Researcher: The target is a DUF1127 domain-containing protein from Marinobacter: MLGLKANQQTAKQASFSLVESYARRQHFRRMANTLLAEKDDILADLGYERQSIMVALNLPLRTDAVKYLEQHHRV

The starting nanobody, numbered sequentially along its chain, is: QVQLVESGGGSAQPGGSLRLSCAVSGSFDSLLFAGWFRQAPGKQRELVARIWSGSGSINYADSVKGRFTISRDNGWNTVYLQSNSLKPEDSAVYYCNVLLDNPGRGTAGLYWGQGTQVTVSS

A model of the two together, with the target as the first chain:
Amino acid sequence: MLGLKANQQTAKQASFSLVESYARRQHFRRMANTLLAEKDDILADLGYERQSIMVALNLPLRTDAVKYLEQHHRV
Amino acid sequence: QVQLVESGGGSAQPGGSLRLSCAVSGSFDSLLFAGWFRQAPGKQRELVARIWSGSGSINYADSVKGRFTISRDNGWNTVYLQSNSLKPEDSAVYYCNVLLDNPGRGTAGLYWGQGTQVTVSS
């Protein structure tokens, strides 16, 4: 494997990964904002605190905000 | 517009089984979770089971663990609740619930079905 080909493939993969990360975050933001628009009793029924949703919305782009919500809810 | 239609409710004897289905009509870009909730007369609605699309992890209420199983098809067009070893305490209206992106982009929704009655005779 030539070094030039590996560098090009790595650069393309990084660019593709950023686009995918952004797309996933935009889907997440819409769904999380839908949760934030609910009344407190609905959020409690779902097992969420508003603070956890807000933290997830502010996570760095490359972090898994969905997994954060999965781990930060009440049953 | 996305609509949820539950089916499979009805009457059962103690120890019996029912399989609840939730048809998710319409298209959507992505789904965060799907779940089943129930509400008995005079009580607050409670989570029964929820499955997360990303990890596939599942949350069950303690009262149904080992007896109920949530599942779904590959496309999340149908979500199931296999309810075994039914007890009179399981009698309630069961609602399915999803959080998803609508196909129109730029909007998402938290959707609830109309509910299906489950009655377990005492």

Modeller: All structures and binding effects here are computed, not measured, and may be mistaken.

Researcher: What does L32V+S55Y+D101E do to the binder? L32 rests against the target's M31 and V66, S55 hydrogen-bonds to its E70, and D101 contacts H27, R30 and M31, forming a salt bridge with R30.

Modeller: By the model, this variant is far less likely to bind. It has no reliable placement, so the contacts can't say which replacement is responsible. The starting design stays.

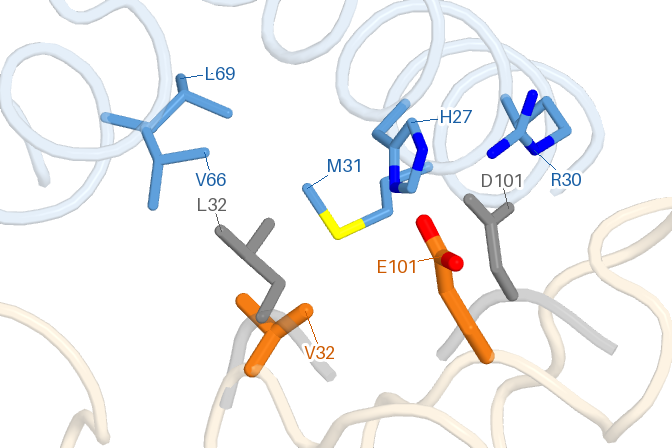
D101E and L32V near target H27, R30, M31 and V66, with old side chains gray, new ones orange and target residues blue. The close-ups each come from a single predicted structure, whose polar contacts are dashed; the text counts only contacts that most of the models share.

Researcher: And S55Y+L100V+L110T? S55 bonds to target E70, while in CDR3, L100 grazes target M31 and L110 lies against E38 and L46.

Modeller: Binding is predicted to be more likely, making this the best design so far. The binder shifts, and Y55 lies along target E20, A23, R24 and H27. V100 only brushes T34, while T110 keeps leucine's partners and adds a backbone hydrogen bond to E38. That bond and the ring's broad contact plausibly help, though neither is isolated here.

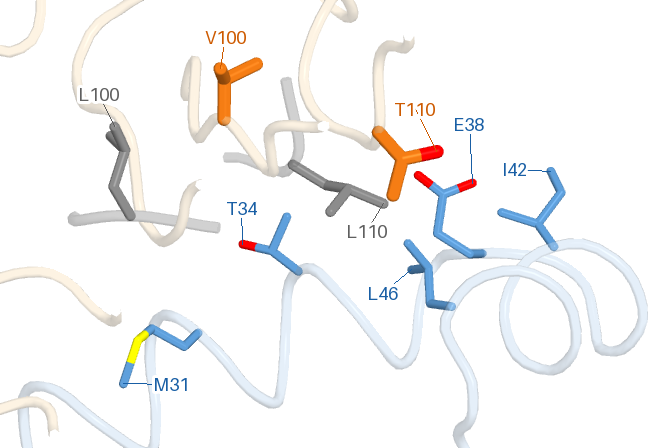
L110T and L100V with target M31, T34, E38, I42 and L46.

Researcher: What about D29W+G54H+G109H? D29 now has no lasting contact, G54 skims target H27, and G109 skims T34 and E38.

Modeller: The model finds it much less likely to bind and cannot place it confidently. Large rings replacing glycines may crowd the interface or strain the loops. We keep the previous design.

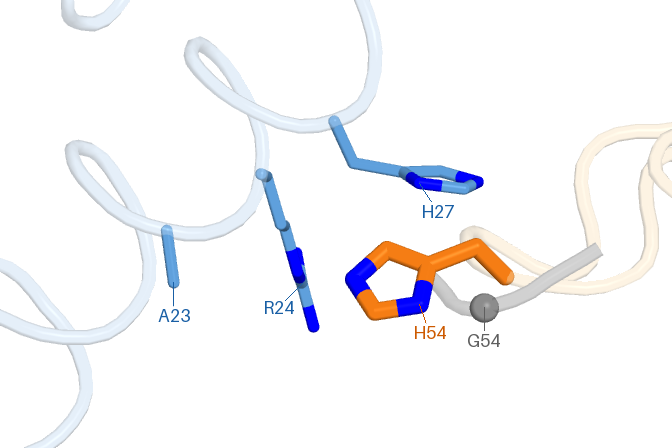
G54H beside target A23, R24 and H27.

Researcher: Take L32I+Y55S+T110L. L32 in CDR1 touches target R30, M31 and T34, Y55 covers the helix from E20 to H27, and T110 holds E38 and L46.

Modeller: Predicted binding becomes less likely, so we drop it. The binder shifts, I32 meets target H27 and M31, S55 returns to E70, and L110 lacks the bond to E38. Undoing two earlier replacements probably matters, although I32 could contribute.

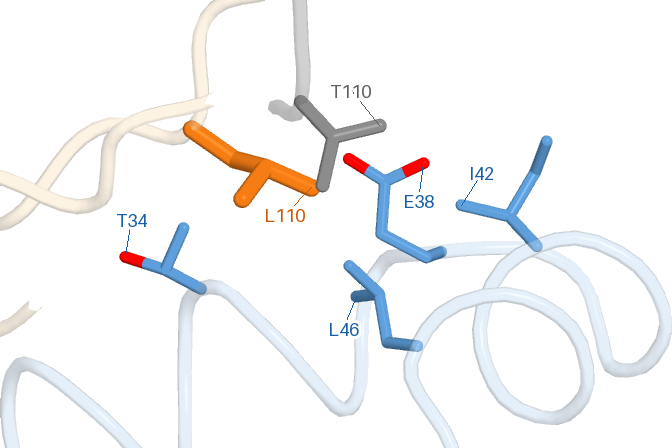
T110L with target T34, E38, I42 and L46.

Researcher: How does D29E+L99V+D101E fare? D29 has no steady partner, L99 sits on target T34 and L35, and D101 pairs with R30.

Modeller: It is more likely to bind, by the model, and becomes the best design so far. E29 stays free, V99 meets target L46, and E101 rests on T34. Binder L32 also reaches L35, and framework R45 regains a salt bridge with target D45. The smaller valine may let the surfaces settle together, but the credit can't be divided.

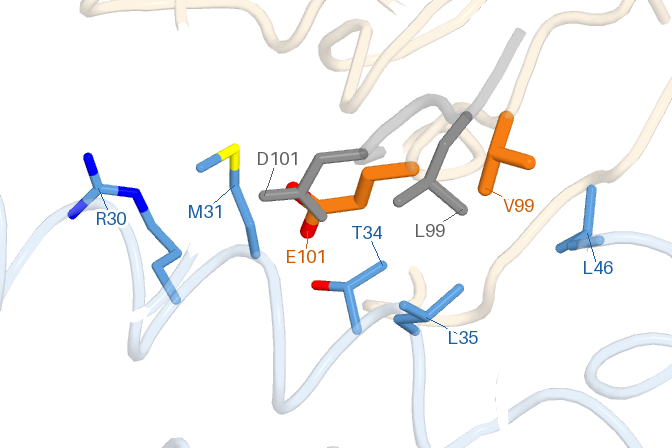
L99V and D101E among target R30, M31, T34, L35 and L46.

Researcher: Consider F33R+S53D+S57T. F33 nestles against target L35, L46 and Y48, S53 grazes H27 and M31, and S57 touches V66.

Modeller: The predicted chance of binding falls sharply, with no dependable pose, and we discard it. Putting arginine's charge into a hydrophobic patch is one plausible cause.

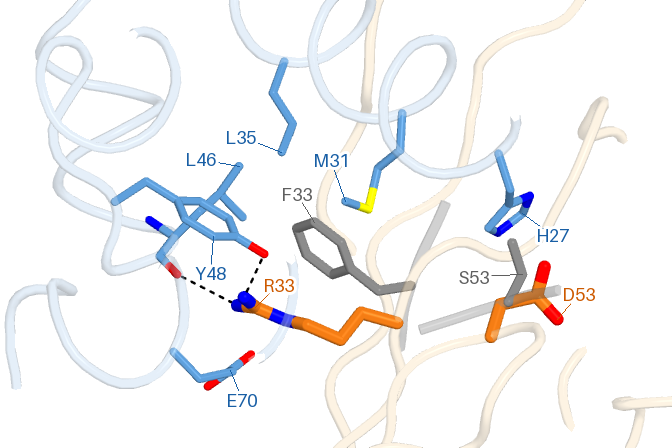
F33R and S53D near target H27, M31, L35, L46 and Y48.

Researcher: And L32Q+R50Y+E101W? L32 touches target M31, T34 and L35, and E101 touches T34. R50 hydrogen-bonds to target Y48 and the L46 backbone and forms a salt bridge with E70.

Modeller: This one is far less likely to bind in the model, which finds no convincing placement, so nothing carries forward. Tyrosine cannot reproduce arginine's charged network, and glutamine may suit the greasy patch poorly.

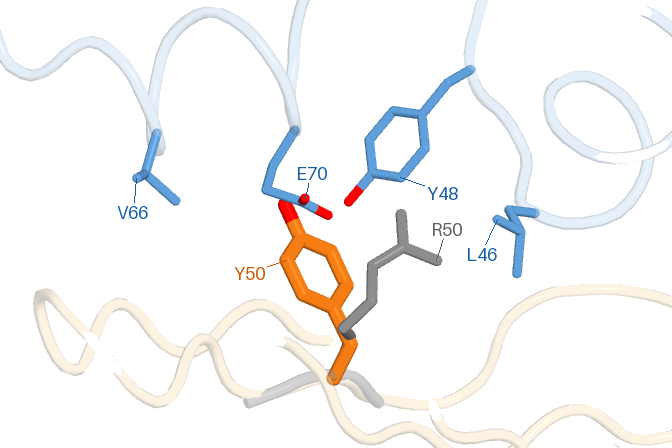
R50Y, laid onto the earlier design's pose, with target L46, Y48, V66 and E70.

Researcher: What happens with L32I+W52N+A108T? L32 has those same partners, and A108 meets target T34 and E38. W52 in CDR2 lies against target F28, M31, V66 and L69 and bonds to E70.

Modeller: Binding looks much less likely by the model, and the pose is uncertain. Asparagine probably cannot cover the hydrophobic surface that tryptophan does, though it isn't tested alone. We leave this variant behind.

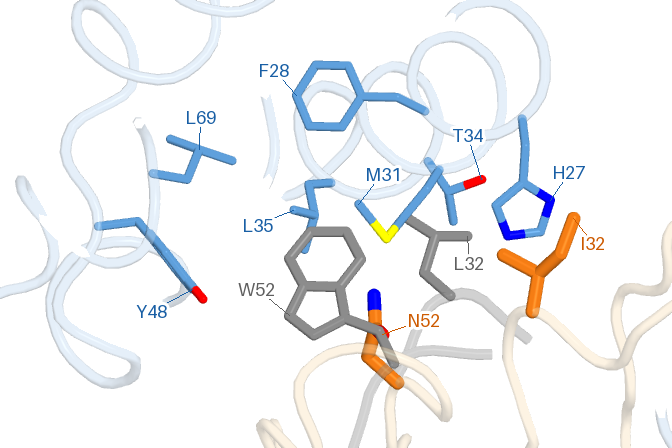
W52N and L32I with target F28, M31, T34, L35 and L69.

Researcher: How about F33N+Y55S+T110L? F33 sits on target L35, L46 and Y48, and Y55 on A23, R24 and H27. T110 now bonds to E38 through backbone and side chain, and touches I42 and L46.

Modeller: The model rates it far less likely to bind and gives no trustworthy pose. Losing both rings and a hydroxyl may remove too many anchors, so we keep all three residues.

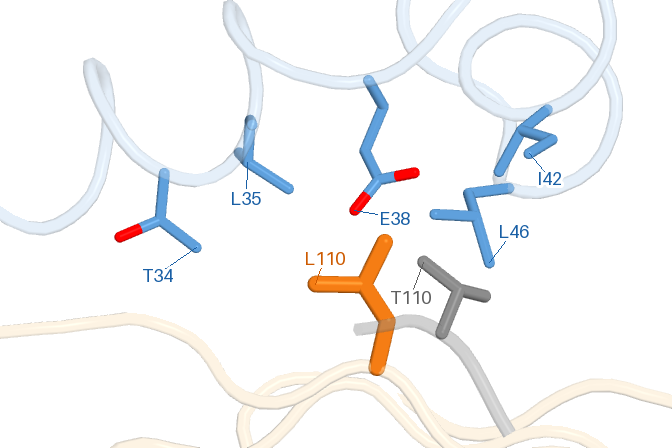
T110L near target E38, I42 and L46.

Researcher: Then Y55W+G106V+T110A? Y55 and T110 hold the contacts just described, and G106 brushes target A37.

Modeller: Its predicted likelihood of binding drops steeply, and we set it aside. W55 keeps tyrosine's partners and V106 has no steady contact. A110 loses the bonds to target E38 and hardly reaches I42 or L46, which makes it the likeliest cause.

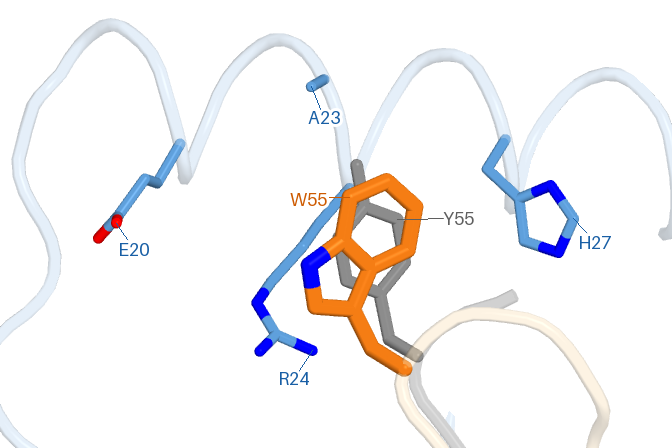
Y55W against target E20, A23, R24 and H27.

Researcher: What of F33N+G54L+Y55S? F33 occupies the target's L35, L46 and Y48 patch, G54 grazes H27, and Y55 lies on the helix there.

Modeller: This variant is much less likely to bind, by the model, and isn't kept. It docks differently: N33 bonds to the target's L46 backbone, L54 meets V66 and K67, and both L54 and S55 bond to E70. These contacts apparently don't make up for the rings.

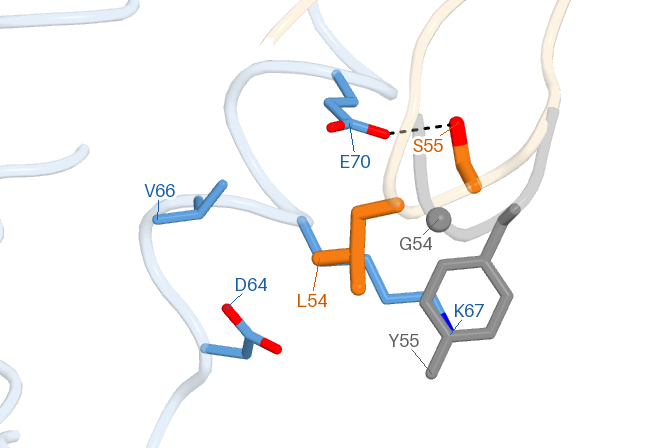
Y55S and G54L near target V66, K67 and E70, with the old binder laid onto the new pose.

Researcher: And T110L alone? T110 bonds to target E38 and touches I42 and L46.

Modeller: That single replacement makes binding far less likely in the model, so threonine stays. Leucine contacts target E38 and L46 but loses the hydrogen bonds and I42. The position seems to need a compact side chain offering a hydroxyl to the acid and a methyl to the hydrophobic neighbours.

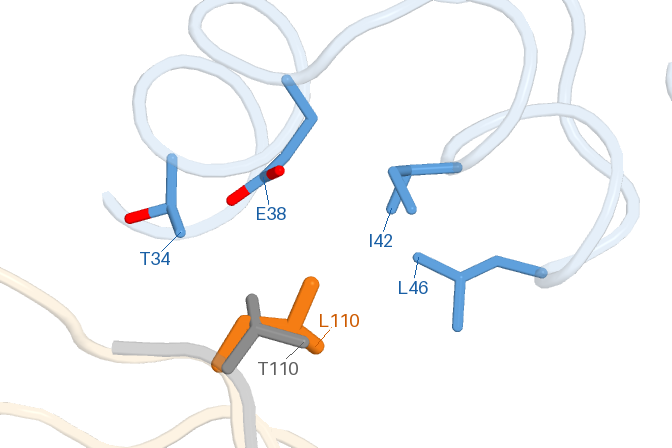
T110L with target E38, I42 and L46, with the old binder laid onto the new pose.

Researcher: What does A108H do? A108 fits against target T34 and E38.

Modeller: It is less likely to bind, by the model, and we retain alanine. Histidine touches target T34 and A37, but binder T110 loses its backbone bond to E38, and L32 and E101 also lose contacts. The extra bulk may nudge CDR3 away.

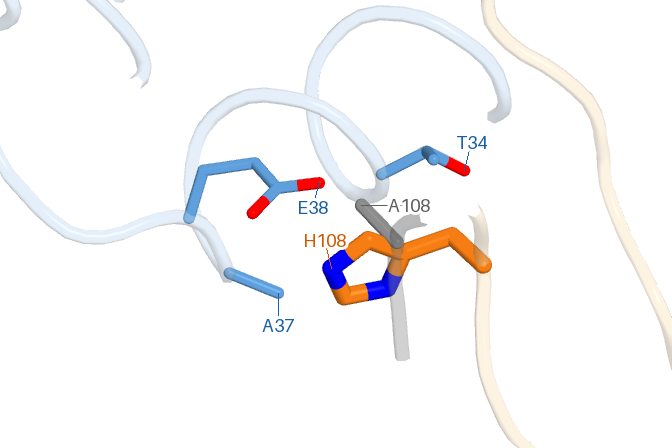
A108H beside target T34, A37 and E38.

Researcher: Take S53G+Y55K+S57A, all in CDR2. S53 skims target H27 and M31, Y55 covers A23, R24 and H27, and S57 touches V66.

Modeller: The model makes binding much less likely, so these aren't adopted. G53 and K55 have no lasting partners, and A57 hardly reaches target V66. Lysine lacks the flat ring and may be repelled by target R24.

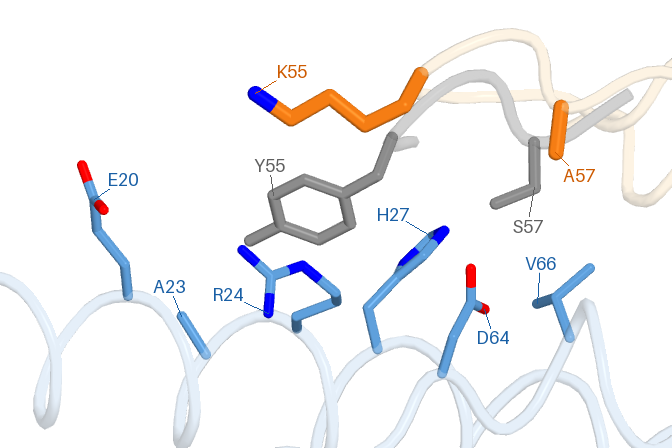
Y55K and S57A with target A23, R24, H27 and V66.

Researcher: And Y55L+N97W+G106L? Y55 lies on that same helix, while N97 and G106 only graze target L46 and A37, respectively.

Modeller: Far less likely to bind is the prediction, with no settled pose, and we pass it over. The lost ring or added CDR3 bulk could be responsible.

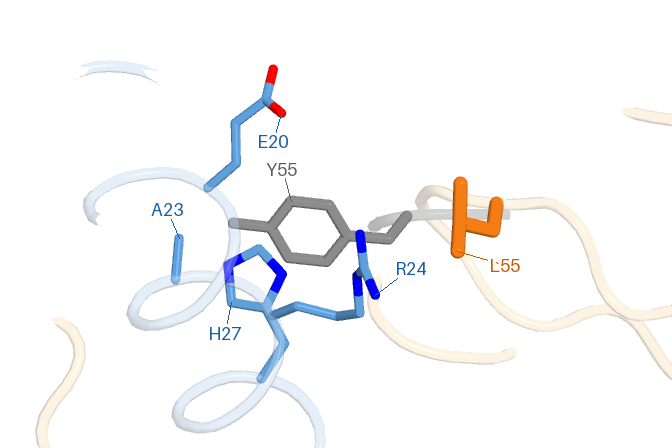
Y55L near target E20, A23, R24 and H27.

Researcher: What about L32V by itself? L32 rests on target M31, T34 and L35.

Modeller: The model finds it more likely to bind, and it becomes the best design so far. Valine keeps target M31 and T34 and gives up L35, while binder S53 gains a backbone hydrogen bond to H27. The shorter side chain may let CDR2 settle closer. The first variant also had L32V, so its result probably reflects the accompanying replacements or the different background.

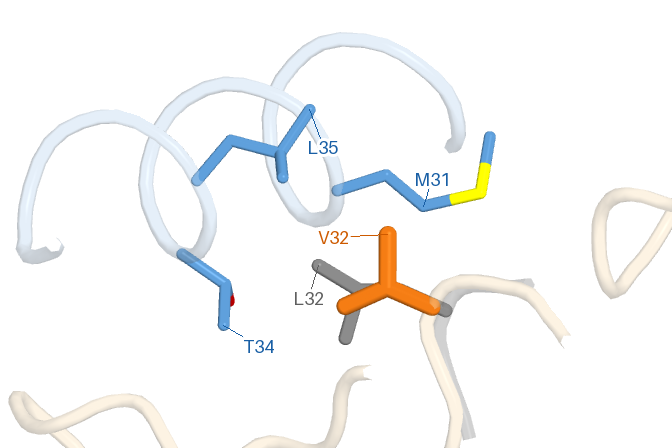
L32V with target M31, T34 and L35.

Researcher: How does T107I+G109P+T110K fare? T107 brushes target T34 and A37, G109 brushes E38, and T110 bonds to E38 and touches I42 and L46.

Modeller: Binding becomes far less likely, by the model, so we decline it. I107 has no steady contact, and P109 rests on target E38. K110 touches I42 and pairs with D45, but the E38 bonds disappear, as does binder R45's bridge to D45. Lysine may merely displace an existing salt bridge.

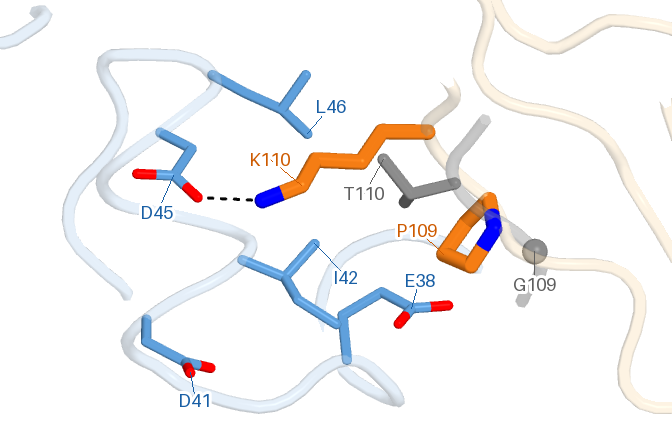
T110K and G109P with target E38, I42, D45 and L46.

Researcher: Which design is best overall?

Modeller: The one carrying D29E+L32V+S55Y+L99V+L100V+D101E+L110T. It is far more likely to bind than the start, by the model, and its interface is confidently predicted: QVQLVESGGGSAQPGGSLRLSCAVSGSFESLVFAGWFRQAPGKQRELVARIWSGYGSINYADSVKGRFTISRDNGWNTVYLQSNSLKPEDSAVYYCNVVVENPGRGTAGTYWGQGTQVTVSS

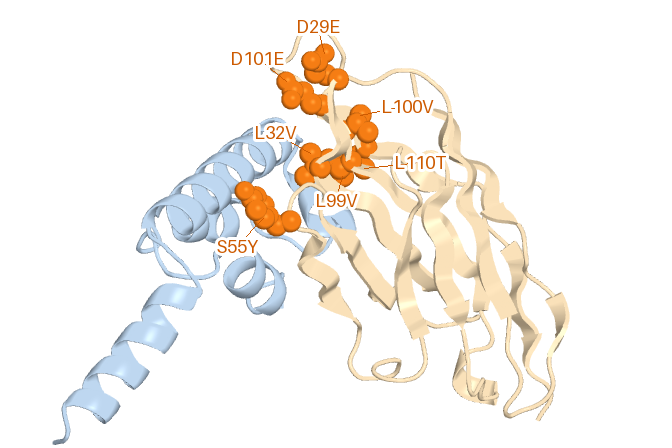
The final complex, target pale blue and binder pale orange, with side chains that differ from the start as orange spheres.

Researcher: What does this target want from a binder?

Modeller: The predictions favor a hydrophobic core. Binder F33 covers target L35, L46 and Y48, W52 covers the patch around F28, M31, V66 and L69, and V99, F37 and W112 gather around L46. Binder Y55 adds a ring along target A23, R24 and H27.

Around that core they favor matched polar partners: binder R50 with target Y48 and E70, R45 with D45, E101 with R30, and T110 with E38.

The clearest evidence, from single replacements, favors threonine over leucine at binder position 110, valine over leucine at 32, and alanine over histidine at 108. Less certainly, since those changes came in groups, the predictions argue against polar substitutes for the binder's aromatic residues, losing R50, and enlarging its loop glycines.